Mutating a minibinder against a Xanthomonadaceae polyisoprenoid-binding protein

Target, the polyisoprenoid-binding protein: MHLHRQRPTRWVAVLAAFCAVAAGCAQMPSRPATTAPSVAGAAMPSAPPAHPDARSHAIDPVHSRIAIAVDHAGFSKAIGTVSGTTGTLQLVPGSWEGAHVEARIPLSRLDFGDEAWNRAIAARGLLDTGRHPEAVFRSTRIEPLDAGRARIHGELTLQGMTRDVVLEAVRNAERRYPLPPFRHTVGFSATTTLSRAEFGSTAWSSLVGDAVEVRIELEAAR

Starting binder, 65 residues: GIADEIEDAIKAQDAFRLIALLEEYHDLYHAGRAGDKLEEVEAIISEAFADNPEVRDEILSFLRQ

Co-folded model of the target and the binder:
Amino acid sequence: MHLHRQRPTRWVAVLAAFCAVAAGCAQMPSRPATTAPSVAGAAMPSAPPAHPDARSHAIDPVHSRIAIAVDHAGFSKAIGTVSGTTGTLQLVPGSWEGAHVEARIPLSRLDFGDEAWNRAIAARGLLDTGRHPEAVFRSTRIEPLDAGRARIHGELTLQGMTRDVVLEAVRNAERRYPLPPFRHTVGFSATTTLSRAEFGSTAWSSLVGDAVEVRIELEAAR
Amino acid sequence: GIADEIEDAIKAQDAFRLIALLEEYHDLYHAGRAGDKLEEVEAIISEAFADNPEVRDEILSFLRQ
């Protein structure tokens, strides 16, 4: 087992460049390209007791997206996205108080833009999506940094293994959606970096890097 | 066969395609449905990756699981 690799720190440089570009796109209006009903509340049974002022929002699987980037043989990162995330978000309006998120991420929808790449990532040696078709995240503690930023501590279950992760989250907006029926909508961006080895994904380590960069764009409505 | 597709993926320097084919071959082999013999696939890998023993050994170890 090689827990201490001497690989270059290319992830940091690439992440910084992507963050700068993403910041410039914060004001693009979202246009519905598909039917836009929010998914009715998540089917997850173990939410913590709600704060008395918290409001429950359904994660919008159409307008929420998770992007991942993983090293491809040391030359570049393979970039894939997951659509279809469902779940619930509890939040006191204008506050991090009482915040709680539970999400189901359908890994079978992961798309790298190439069918061979999608099959490789889904294979038993990597994500094994035939046996483990969903990742599940449940927040356990919210660490506010300021009114618009927080660290979200939670448990990620991936490949049947549960590990603590921390998301660096930004609250982008909290207001009525500009299209009918004008649902109150909250928007977040978040990032983290995962170690696939911590979740049992160690195959192909000479060809596929350990660090998985994650970017989340999430909308939830009530 | 899959052995030919493996050679093509190596020539294309397509690591993810190579991984997909090796995973597919491994599943077929253990189901008794592989058309190519394991030693033939191993010979292709050993020859193609003679100068990269880290990758060669990883692939061979995978095939032998």

The target site comprised helical residues A116, W117, R119–I121 and S205–L207, strand residues D71, H72 and A78, and loop residues A73, A123, R124, T202–W204 and V208. The binder met it mainly with helices 2 and 4. All structures and outcomes here are unverified model predictions, not measurements.

1. With A15→M, R17→E and F62→L, predicted affinity stayed about where it was. In a shifted pose, M15 on helix 2 rested against target H72 and L207, which alanine had only grazed. E17 kept arginine's contact with target A116, and L62 on helix 4 kept phenylalanine's with W204. Largely similar contacts may explain the tie, and the starting design was retained.

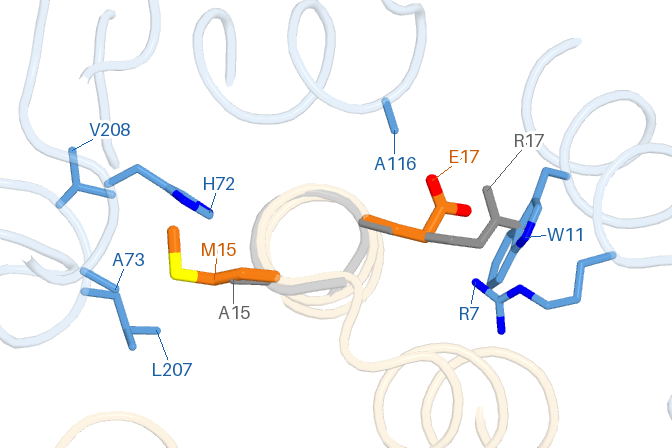
A15→M and R17→E near target H72, A116 and L207, with old side chains gray, new ones orange and target residues blue. In every panel, a dashed line is a polar contact in that particular model; the description keeps to bonds found in a majority of the models.

2. The interface with A20→R and F62→W was likely worse than the starting design's. Binder A20 had sat against target A120 and F62 against W204, but the candidate could not be placed reliably. Arginine may have been repelled by nearby target R119, or tryptophan may have been too bulky. Neither was kept.

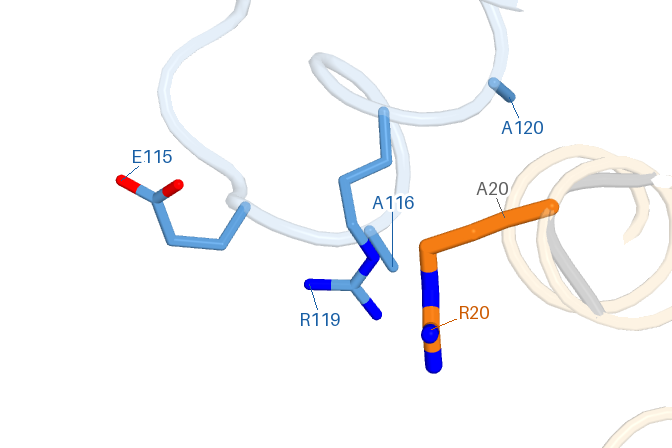
A20→R with target E115, A116, R119 and A120.

3. A15→K and A20→D modified the binder, and its predicted affinity rose. K15 lay along target H72 and L207 and hydrogen-bonded to the backbones of D71 and L207. D20 kept the A120 contact, reached A116 and formed a salt bridge with R119. The pose moved, costing binder E23 its bond to the target G125 backbone. Both new charges had found suitable partners, so either could have helped. This became the best design so far.

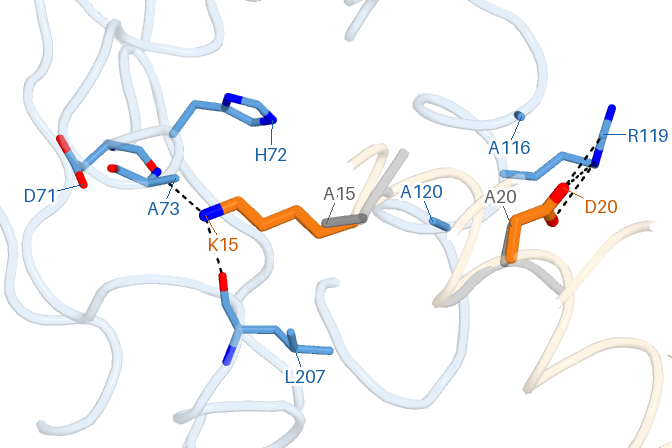
A15→K and A20→D with target D71, H72, R119 and L207.

4. With L22→M, E54→K and E58→N, predicted affinity fell sharply, and no dependable pose emerged. Binder L22 had touched target W204, and E54 had touched S206. E58, on helix 4, had lain against W204 and hydrogen-bonded to the W204–S206 backbone and to S206 itself. A shorter, neutral asparagine might not sustain that network, though its effect was not isolated. All three were dropped.

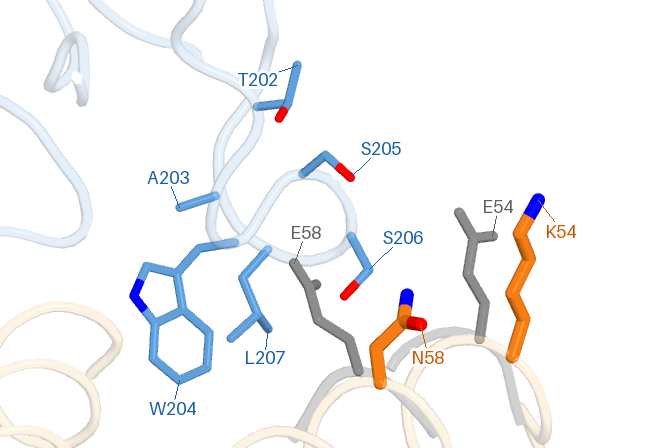
E58→N and E54→K beside target T202–L207.

5. The interface with E47→A and E54→K was likely about equal to that of the best design so far. Position 47, on helix 3, had no lasting target contact either way. K54 only brushed target S206, where glutamate had packed, suggesting that this contact mattered little and that lysine alone had not sunk candidate 4. Candidate 3 stayed in place.

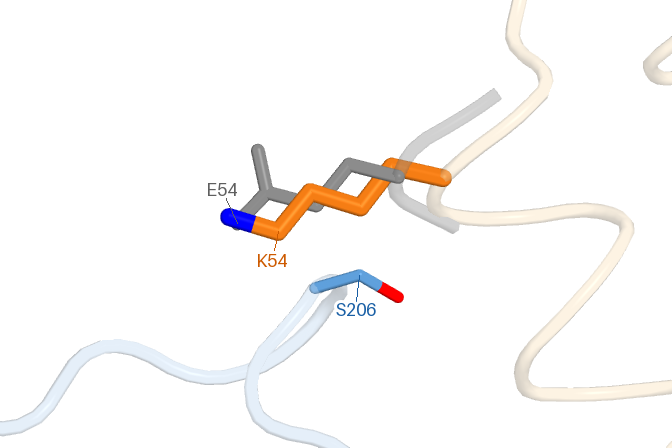
E54→K beside target S206.

6. E23→L, V55→S and E58→Y altered the binder, and its predicted affinity dropped steeply, leaving the pose uncertain. Binder E23 had touched target A123 and hydrogen-bonded to W204, while V55 had covered L207. Serine offers less nonpolar surface than valine, and tyrosine cannot mimic a compact carboxylate. As in candidate 4, losing E58 was a plausible cause. The set was discarded.

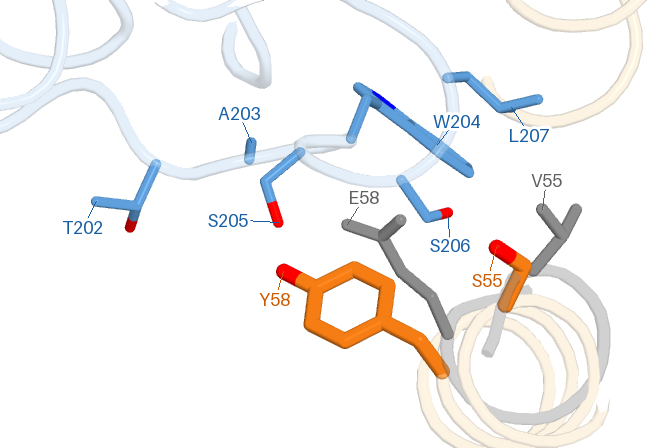
E58→Y and V55→S beside target T202–L207.

7. With Q13→K and E54→Y, modelled affinity fell a long way, and the binder had no trustworthy placement. Q13, in the loop before helix 2, had skimmed target H72, and E54 had rested on S206. Such modest contacts did not explain so large a loss, and neither mutation was kept.

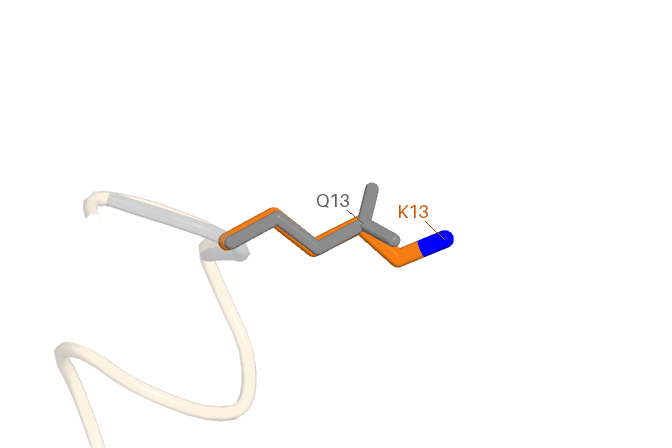
Q13→K, with no target residue near enough to draw.

8. The interface with E23→N, H26→Q and V41→I was likely better than that of the best design so far. N23 gave up glutamate's hydrogen bond to target W204 and only grazed A120 and A123. Positions 26 and 41, on helices 2 and 3, made no persistent target contact before or after. The pose shifted, and binder K15 lost its bond to target D71. The contacts did not account for the gain, but all three mutations were carried forward.

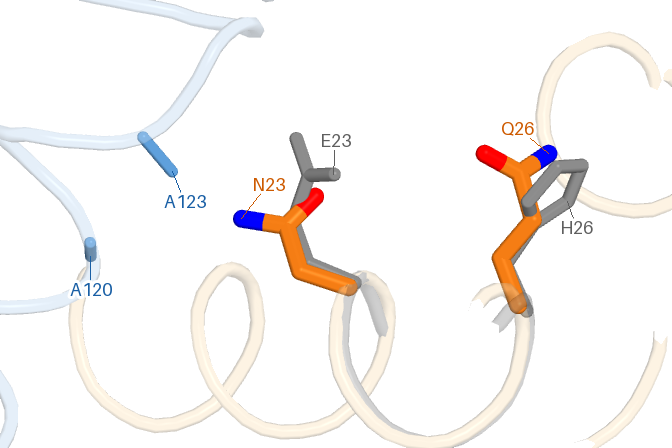
E23→N and H26→Q with target A120 and A123.

9. F49→Y and E54→K changed the binder, and its predicted affinity increased. Position 49, on helix 3, stayed clear of the target, and K54 again loosened the contact with target S206. The pose adjusted, restoring binder K15's bond to the target D71 backbone. Since E54→K had brought no gain in candidate 5, an indirect effect of Y49 or of the changed background seemed possible. Both mutations joined the best design so far.

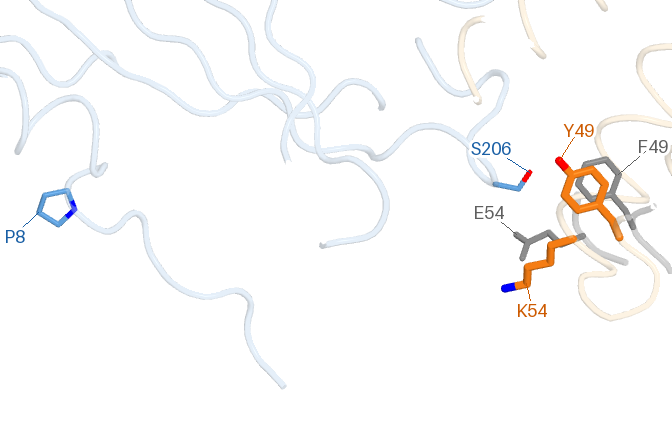
E54→K and F49→Y with target P8 and S206.

10. With Q13→Y, D14→E and F16→Y, predicted affinity fell heavily, and no reliable pose remained. The backbone of binder Q13 had been hydrogen-bonding to target H72, and D14 had bonded to W117. F16, on helix 2, had nestled among W117, A120, I121 and V208. A hydroxyl could be costly in that nonpolar patch, and a longer acid could miss W117. None was adopted.

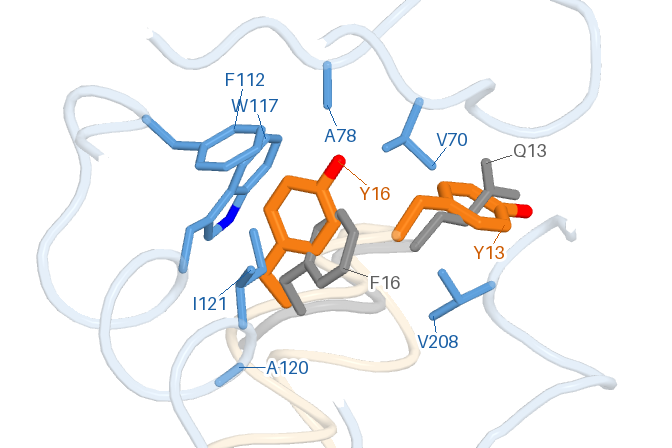
F16→Y and Q13→Y with target W117, A120, I121 and V208.

11. The interface with K15→A and F16→L was likely worse than that of the best design so far. A15 still touched target H72 and L207 and bonded to H72 through its backbone, but lysine's bonds to D71 and L207 were gone. L16 met H72, W117 and I121 while losing A120 and V208. Lost polar anchoring and poorer filling could each have contributed, and both mutations were set aside.

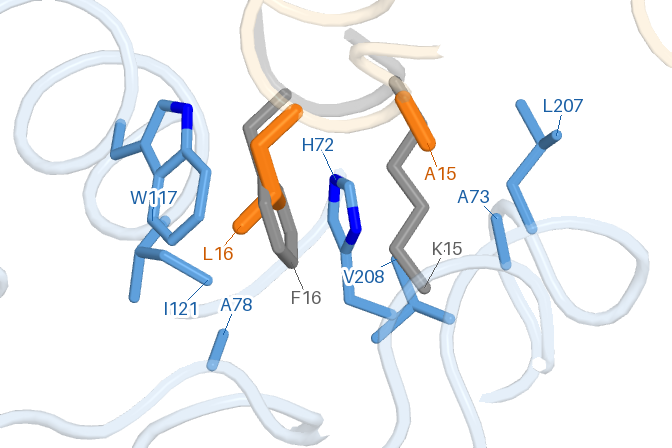
F16→L and K15→A with target H72, W117, I121, L207 and V208.

12. F16→M, R17→I and D20→W reshaped helix 2, and predicted affinity declined sharply, with no credible placement on the target. The mutations removed the ring from the W117–I121 patch, changed the side chain lying on target A116 and replaced the acid paired with R119. Any of these might have been responsible, and the candidate was dropped.

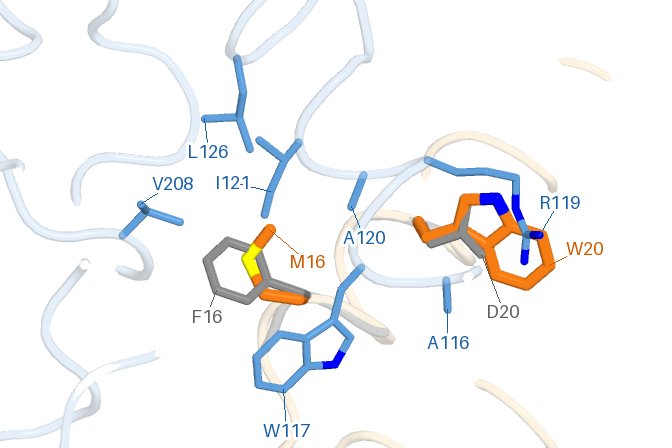
F16→M and D20→W with target A116, W117, R119 and I121.

13. With N23→D and K54→Y, expected affinity fell greatly, and the pose was unresolved. Binder N23 had only skirted target A123 and W204, and K54 had skirted S206, so lost contacts explained little. Tyrosine at 54, shared with candidate 7, was a suspect, although the added charge at 23 could also have mattered. Neither was kept.

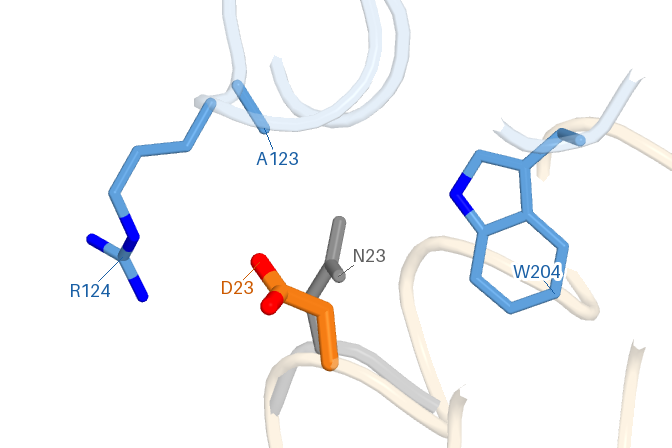
N23→D with target A123, R124 and W204.

14. The interface with K15→P and L22→F was likely far worse than that of the best design so far. P15 still lay on target H72 and L207 but lacked lysine's hydrogen bonds. F22 stayed against W204, while binder R17 lost target A116. Proline may have distorted the start of helix 2, or the larger ring may have tilted it. Both were rejected.

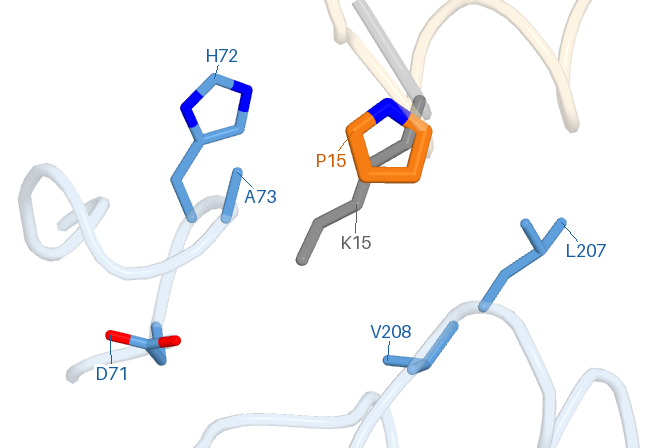
K15→P with target D71, H72, L207 and V208.

15. N23→Q and V55→T modified the binder, and its predicted affinity fell. Q23 gained a hydrogen bond to target W204. T55 kept valine's contact with L207 and hydrogen-bonded to S206 instead of packing against it. Binder F16, however, lost target A120. The new bonds perhaps failed to repay the lost nonpolar packing, and neither mutation was retained.

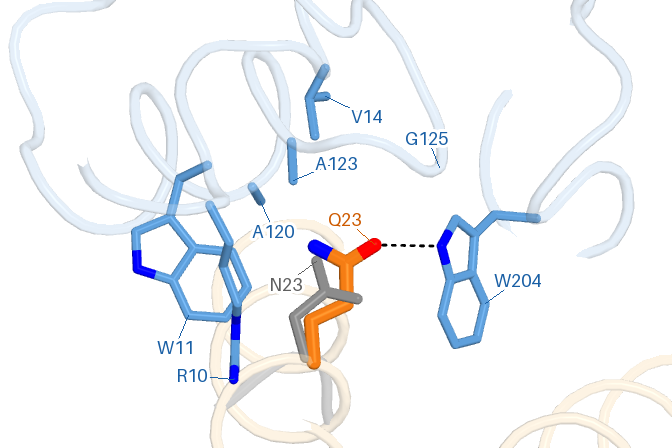
N23→Q with target A120, A123, G125 and W204.

16. With D20→A and N23→I, predicted affinity fell markedly. A20 touched target A120 but gave up A116 and the R119 salt bridge, and I23 only glanced off R124, G125 and W204. Binder F16 and I19 both lost target A120, and R17 lost A116. Helix 2 thus appeared less well seated, possibly for want of its charged anchor. The pair was discarded.

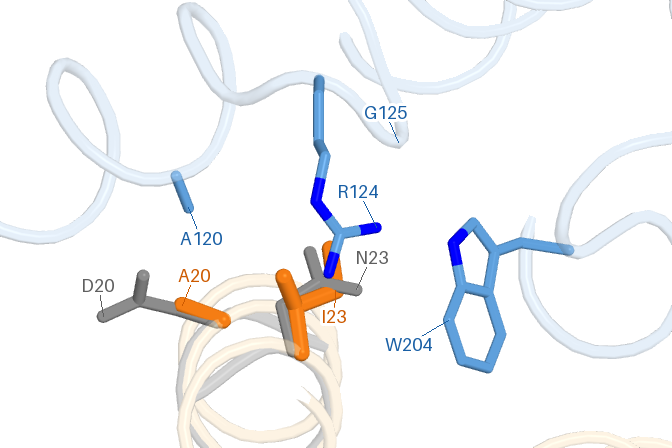
D20→A and N23→I with target A120, R124, G125 and W204.

Candidate 9 was the best overall, carrying A15→K, A20→D, E23→N, H26→Q, V41→I, F49→Y and E54→K. Its interface was confidently modelled and predicted to be far better than the starting one.

Final binder: GIADEIEDAIKAQDKFRLIDLLNEYQDLYHAGRAGDKLEEIEAIISEAYADNPKVRDEILSFLRQ

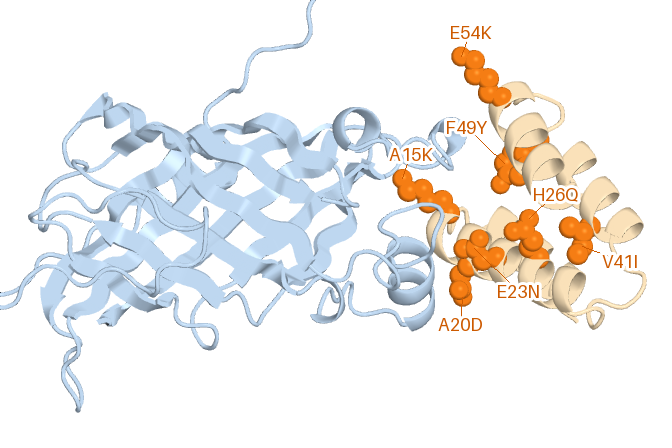
The final complex, with the target pale blue, the binder pale orange and side chains that differ from the start as orange spheres.

The predictions favored a nonpolar core held by well-placed polar groups, although mutations always came in sets, so individual roles remain inferences. On the binder, the core was phenylalanine at 16 against target W117, A120, I121 and V208, with hydrophobic I19, L22, V55 and F62 covering target W204 and L207. Around it, the favored anchors were lysine at 15 for the target D71 and L207 backbones, aspartate at 20 for R119, glutamate at 58 for W204–S206, and aspartate at 14 for W117. Small, neutral asparagine suited position 23, and glutamate or lysine was tolerated at 54.

The predictions argued against replacing F16 or E58, removing the charges at 15 and 20, and placing proline at 15, bulky residues at 20 or tyrosine at 54. They also disfavored making position 55 polar, even when that added a hydrogen bond.